# Mutating a nanobody against an XRE family transcriptional regulator

The target is an XRE family transcriptional regulator from the Terrabacteria group, and the sequence here may be just one domain of it. The site spans several helical stretches and the adjoining loops.

Target sequence: MTLFVMDISPLQRSFGLRCKELRSKSGYSQVQFANRIGMDRSYYASIEVGRRNVSLSNLCKIANGFDMTIAALMTGVTEKTD

Starting nanobody (VHH, 116 residues): QLQLVESGGGLVQAGGSLRLSCTASGSTFSMGWFRQGPGKEREFVAYIGGYTGSPNYADSVKGRFTISRDNAKNTLYLQMNSLKSEDTAVYYCAARLDPEDPSFVWGKGTRVTVSS

Modelled complex:
């Protein structure tokens, strides 16, 4: 097994964009979605702009808010840069 | 195309109860209720997820409203108790067809008016 030192900023941005895409398709504002999932509004907004290393607990809240599995939520989310 | 038909709206006194129904023309993955009050944006009320079937509610209605679903009839219910004037809104049924698509299909809505 090889240990890697990772810069996760690309992953955080990729996840933020995924959340924004799903929220837009669902028709929620950021405030409405944060309220639905019981998350602080400014914290959720920070997630969408890629400024948070989201815990598994918060992944569950977001996935449940969209009524998706964590796997489906993470579709296309990557740490790779283009 | 999936169609959603709401019923059960009407005029009710504050403190009273109403039961809303929504019948889907076919199978759905998940269903919920939203509402739009006068001069307000549409807001989440209650939802039953497709994976767990567990209901969840907006804080403003928790403890007063109960969502339930009869899958055999493709029908969603909202029991609304202890109604308040701020519950006055057009109530919309919403459904998702695909667990990987968060887009909702919407009903036409049923009006609920709570008078003092």
């Amino acid at each position: 097994m090889t240990l890697f030192v990772m810069d996760i900023s690309p992953l955080q941005r990729s996840f933020g964009l995924r959340c924004k895409e799903l929220r837009s398709k669902s028709g929620y504002s950021q405030v409405q979605f944060a309220n639905r999932i019981g998350m602080d509004r400014s914290y959720y907004a920070s997630i969408e702009v890629g400024r948070r290393n989201v815990s598994l607990s918060n992944l569950c809240k977001i996935a449940n808010g969209f009524d998706m599995t964590i796997a489906a939520l993470m579709t296309g989310v990557t740490e790779k840069t283009d | 195309q999936l169609q959603l038909v709401e019923s059960g709206g009407g005029l009710v006194q504050a403190g009273g109860s109403l039961r809303l129904s929504c019948t889907a023309s076919g199978s759905t993955f998940s269903m919920g209720w939203f509402r739009q009050g006068p001069g307000k944006e549409r807001e989440f009320v209650a939802y039953i997820g497709g994976y767990t079937g567990s209901p969840n509610y907006a804080d403003s209605v928790k403890g007063r409203f109960t969502i339930s679903r009869d899958n055999a009839k493709n029908t969603l219910y909202l029991q609304m108790n202890s109604l308040k004037s701020e519950d006055t809104a057009v109530y919309y049924c919403a459904a998702r067809l695909d667990p990987e698509d968060p887009s909702f299909v919407w009903g036409k809505g049923t009006r609920v008016t709570v008078s003092s």

Numbering is sequential along each chain and follows no antibody scheme. The target contributes L22, K25, S26, Q32, R36, F66 and A72 from helices, and Y28, D67, M68 and T69 from loops. All structures and binding outcomes here are predicted, not measured. Each design is made from the best so far, the incumbent, and compared with it.

## Design 1: R96I

R96I, at the start of the binder's CDR3 loop, is predicted to be damaging. The arginine hydrogen-bonds to the backbone of target F66 and D67 and forms a salt bridge with D67. Isoleucine's side chain can do neither, which may be why no reliable complex emerges.

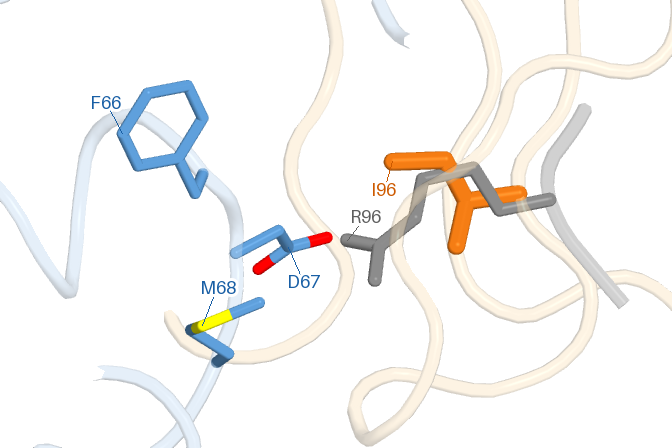
R96I near target F66, D67 and M68, with the old side chain gray, the new one orange and target residues blue. Only one of the repeated predictions is pictured each time, with dashes for its possible hydrogen bonds; the text follows the consensus of the predictions, so the two can differ.

## Design 2: E100P

With E100P in CDR3, predicted affinity is lower. The glutamate only grazes target M68, so lost contact hardly explains why the binder's placement becomes uncertain. Proline may restrict the loop's backbone unfavorably.

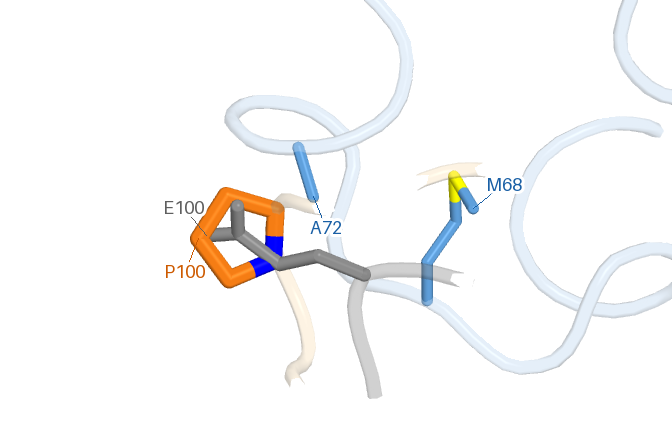
E100P beside target M68 and A72.

## Design 3: P102I and F104L

Combining P102I and F104L in CDR3 is expected to give a weaker binder. P102 rests against target L22 and K25 and makes a backbone hydrogen bond to S26, which F104 also contacts. Both replacements are hydrophobic, yet docking becomes unreliable. Shape may matter, though neither mutation can be singled out.

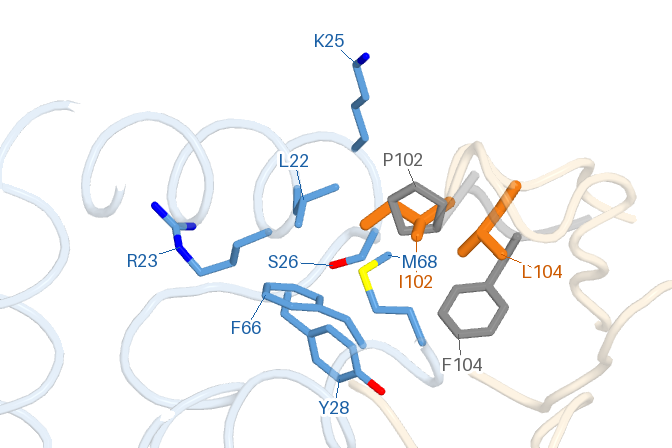
P102I and F104L with target residues including L22, K25, S26 and Y28.

## Design 4: Y47R and R96W

Y47R together with R96W lowers predicted affinity. In the incumbent, framework Y47 lies against target D67 while R96 pairs with its charge. The mutant has no dependable binding mode, so a new arginine at 47 apparently cannot stand in for that arrangement.

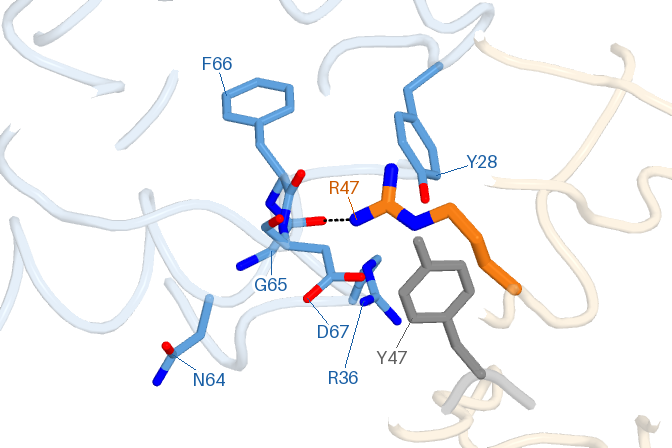
Y47R with target residues including R36, F66 and D67.

## Design 5: P102G

P102G is expected to make a weaker binder. Glycine removes the ring that sits against target L22 and K25 and also frees the backbone. Either effect could explain why the complex cannot be modelled convincingly.

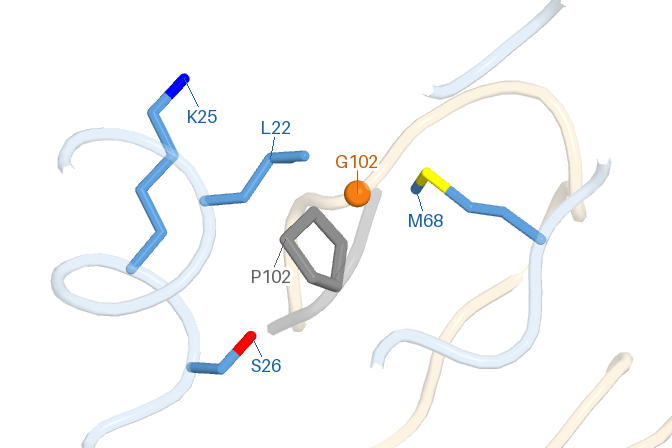
P102G facing target L22, K25, S26 and M68.

## Design 6: E100Y

Predicted affinity is higher with E100Y, and this design becomes the incumbent. Where glutamate skims target M68, tyrosine packs against A72. An aromatic ring plausibly suits this nonpolar patch better than a carboxylate, which is costly to take out of water.

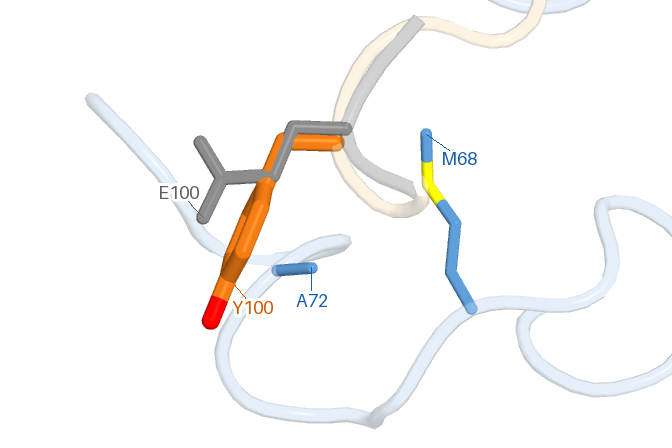
E100Y beside target M68 and A72.

## Design 7: R96Y

R96Y is predicted to be severely damaging. Arginine's bonds to target F66 and D67 give way to a complex too uncertain to interpret. Tyrosine can donate a hydrogen bond, but its rigid ring probably cannot reproduce arginine's geometry.

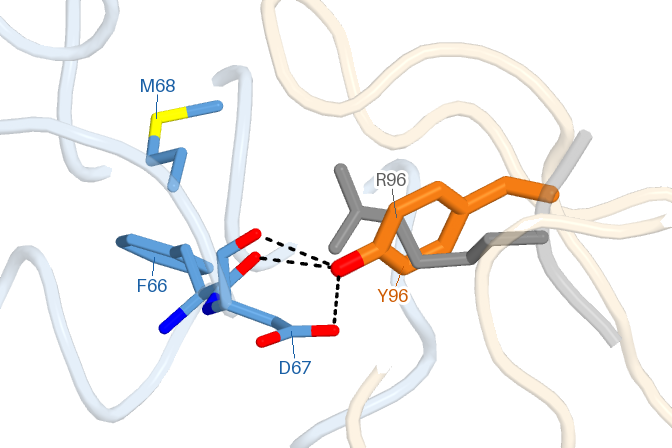
R96Y near target F66, D67 and M68.

## Design 8: Y51L and P99M

The design with Y51L in CDR2 and P99M in CDR3 is expected to be a much stronger binder, and both mutations join E100Y in the incumbent. L51 keeps tyrosine's packing against target D67, M68 and T69. P99 only brushes the target, whereas M99 settles onto M68, T69 and A72.

Flexible methionine plausibly fills this patch better, but the credit belongs to the pair. Bonding to target D67 also changes: binder Y47 gains a hydrogen bond, S30 loses one, and R96 loses its salt bridge and its bond to the D67 backbone.

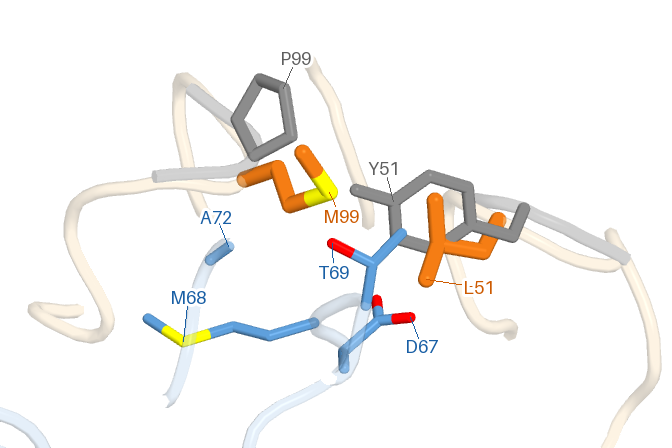
Y51L and P99M along target D67, M68, T69 and A72.

## Design 9: G49R and F104S

Predicted affinity is far lower with G49R and F104S. R49, in the CDR2 region, turns a marginal contact into a salt bridge with target D67, plus packing and hydrogen bonds at N64. However, S104 loses phenylalanine's light touch on target S26, and binder N56 loses its hydrogen bond to target R36. New polar contacts evidently guarantee no net gain.

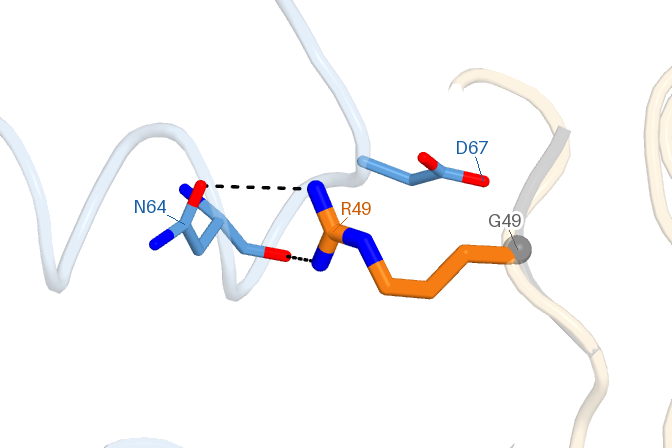
G49R next to target N64 and D67.

## Design 10: G50A and Y100H

G50A in CDR2, paired with Y100H, is predicted to be highly damaging. Position 50 keeps its backbone hydrogen bond to target D67, and position 100 still meets A72. Binder F44 moves from target R36 to Y28, while binder L51 and T52 gain contacts. These changes do not readily explain so large a drop.

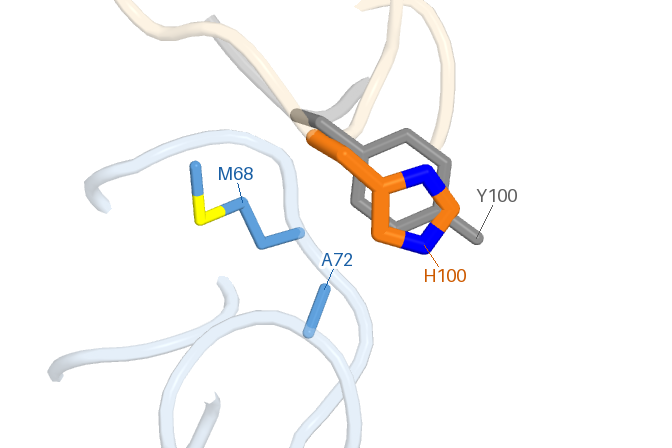
Y100H beside target M68 and A72.

## Design 11: R96N

A much weaker binder is expected from R96N. The incumbent's arginine still hydrogen-bonds to the backbone of target F66. Asparagine is polar but probably too short to reach it, and the mutant cannot be placed reliably.

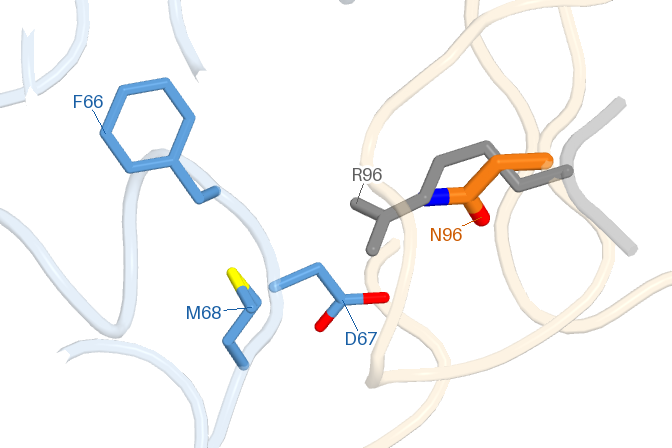
R96N near target F66, D67 and M68.

## Design 12: S30N and L51D

S30N in CDR1 plus L51D sharply lowers predicted affinity. Position 30 stays peripheral, but D51 gives up leucine's packing against target D67, M68 and T69, possibly because the two aspartates repel. The binder shifts, and its framework loses contacts with target Y28, Q32 and R36 while gaining others at K25, S26 and G27.

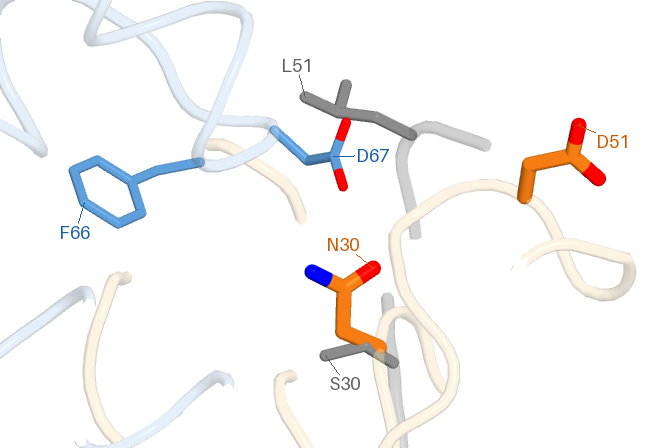
L51D and S30N near target F66 and D67, with the old binder overlaid on the new pose.

## Design 13: S30G

S30G is predicted to be advantageous and is carried into the incumbent. Serine and glycine both make only glancing contact with target D67, so the contacts do not explain the gain. Glycine may let CDR1 adopt a more comfortable conformation.

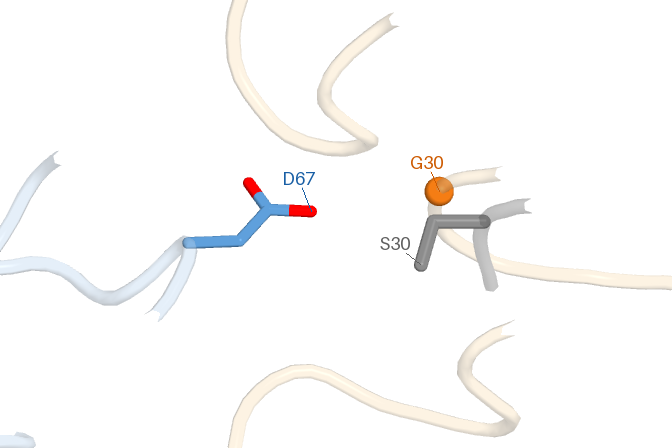
S30G near target D67.

## Design 14: R96F

With R96F, predicted affinity falls steeply. Phenylalanine cannot make arginine's hydrogen bond to the target F66 backbone and merely brushes S26. The binder repositions, with M99 losing target M68 and T69 and P102 losing K25. This suggests that R96 helps hold the rest of CDR3 in register.

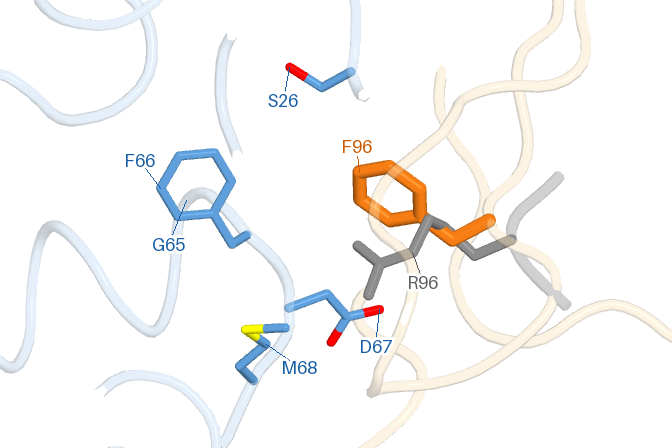
R96F with target residues including S26, F66 and D67.

## Design 15: P102A

The P102A design is expected to be a weaker binder. Proline in this incumbent contacts target L22, K25 and M68, and the smaller alanine retains only L22. Although binder F104 gains packing at S26, M99 loses target M68 and A72, and S103 loses its hydrogen bond to the K25 backbone. The ring probably supports its neighbors too.

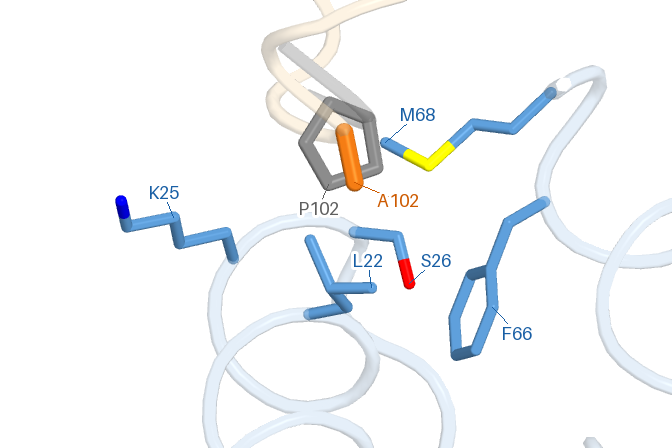
P102A with target residues including L22, K25 and M68.

## Design 16: F104M

F104M is predicted to be very damaging. Phenylalanine lightly touches target S26 and Y28, methionine does likewise at K25 and S26, and binder Y47 gains packing against target R36. The contacts leave the loss unexplained; perhaps the aromatic ring braces the base of CDR3.

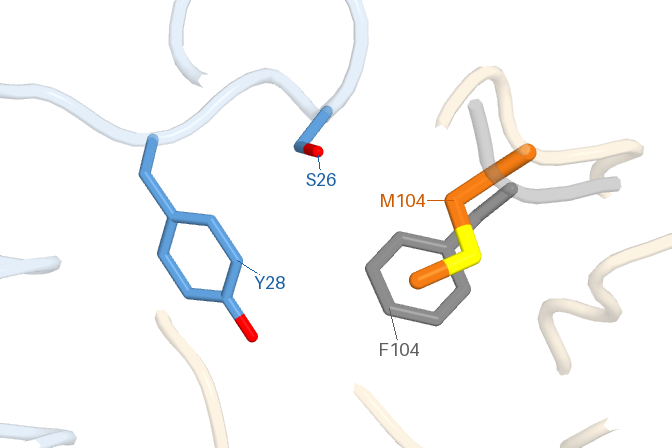
F104M beside target S26 and Y28.

## Design 17: P102D

Predicted affinity is much lower for P102D. Aspartate forms salt bridges with target R18 and K25 and still meets L22, but loses proline's packing against K25 and M68. The binder moves, giving up framework contacts with target Q32 and R36. The new charge pairs seem not to repay that displacement.

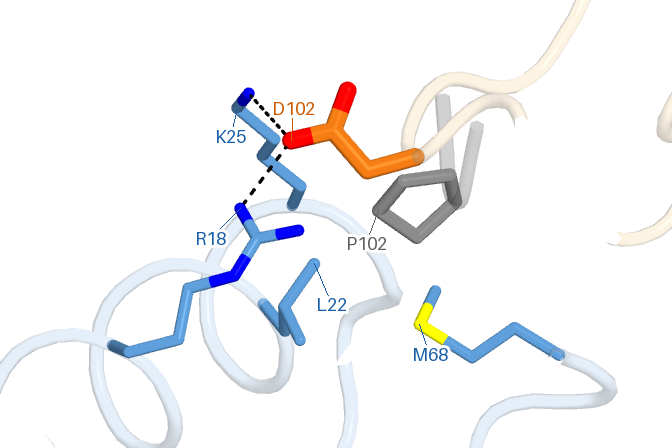
P102D among target R18, L22, K25 and M68, with the old binder overlaid on the new pose.

## Design 18: D101Y

D101Y in CDR3 is expected to yield a far weaker binder. Aspartate scarcely reaches target K25, and tyrosine finds no consistent partner. Binder M99 also loses its packing against target M68 and A72, which points to an indirect effect on loop shape.

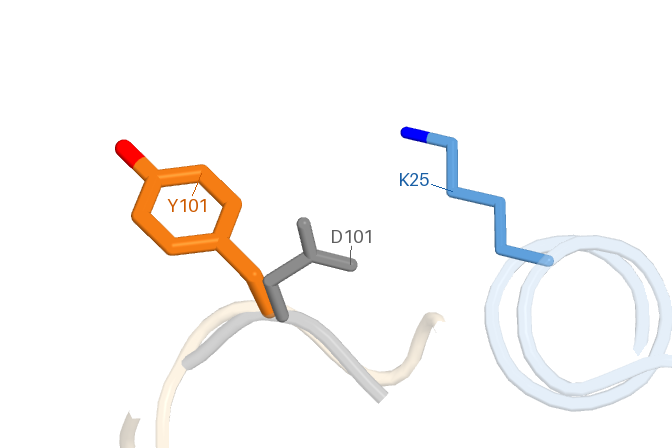
D101Y near target K25.

## Design 19: R96W

On its own, R96W is predicted to be severely damaging. A bulky indole replaces the arginine that bonds to the target F66 backbone, and no trustworthy arrangement results. Like the other aromatics, it probably fits this position poorly.

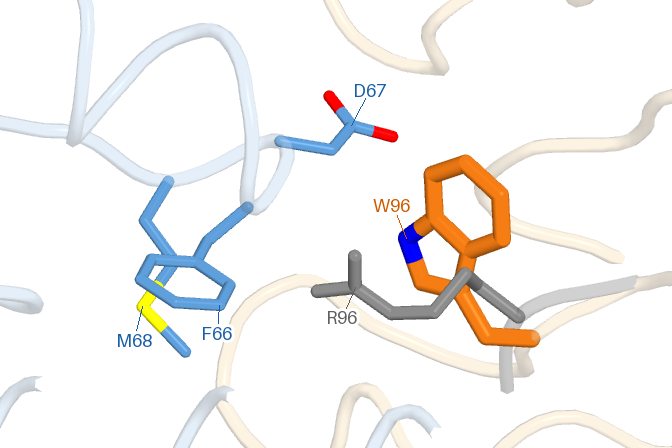
R96W near target F66, D67 and M68, with the variant overlaid on the earlier design's pose.

## The best design overall

Design 13 ranks highest, carrying S30G, Y51L, P99M and E100Y. Its interface is modelled with confidence, and its predicted affinity is far higher than that of the start.

Final sequence: QLQLVESGGGLVQAGGSLRLSCTASGSTFGMGWFRQGPGKEREFVAYIGGLTGSPNYADSVKGRFTISRDNAKNTLYLQMNSLKSEDTAVYYCAARLDMYDPSFVWGKGTRVTVSS

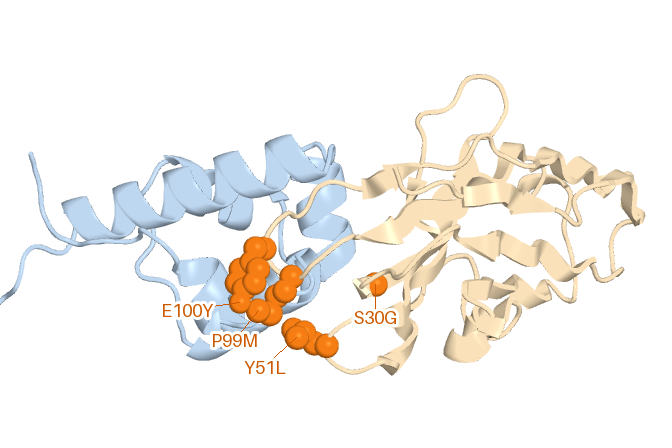
The whole final complex, with the target pale blue, the binder pale orange and side chains that differ from the start as orange spheres.

## What this target wants from a binder

The predictions favor surrounding the target's F66 and D67 with well-placed partners. Binder R96 bonds to the F66 backbone, Y47 and the G50 backbone bond to D67, and F29 packs against it. Keep arginine at 96: isoleucine, asparagine and the aromatics all fare worse, and its value outlasts its salt bridge.

The target's M68, T69 and A72 patch appears to prefer largely nonpolar side chains, here the L51 and M99 pair plus Y100. Against target L22 and K25, proline at 102 beats every replacement tried. Glycine is favored over serine at 30, and D101 and F104 are worth keeping despite their sparse contacts.

Finally, the predictions favor preserving the contacts of binder F34 with target Y28, E41 and R42 with Q32, and F44 and N56 with R36. Avoid adding charged residues at their expense, since even designs with new salt bridges have much lower predicted affinity when these contacts are disturbed.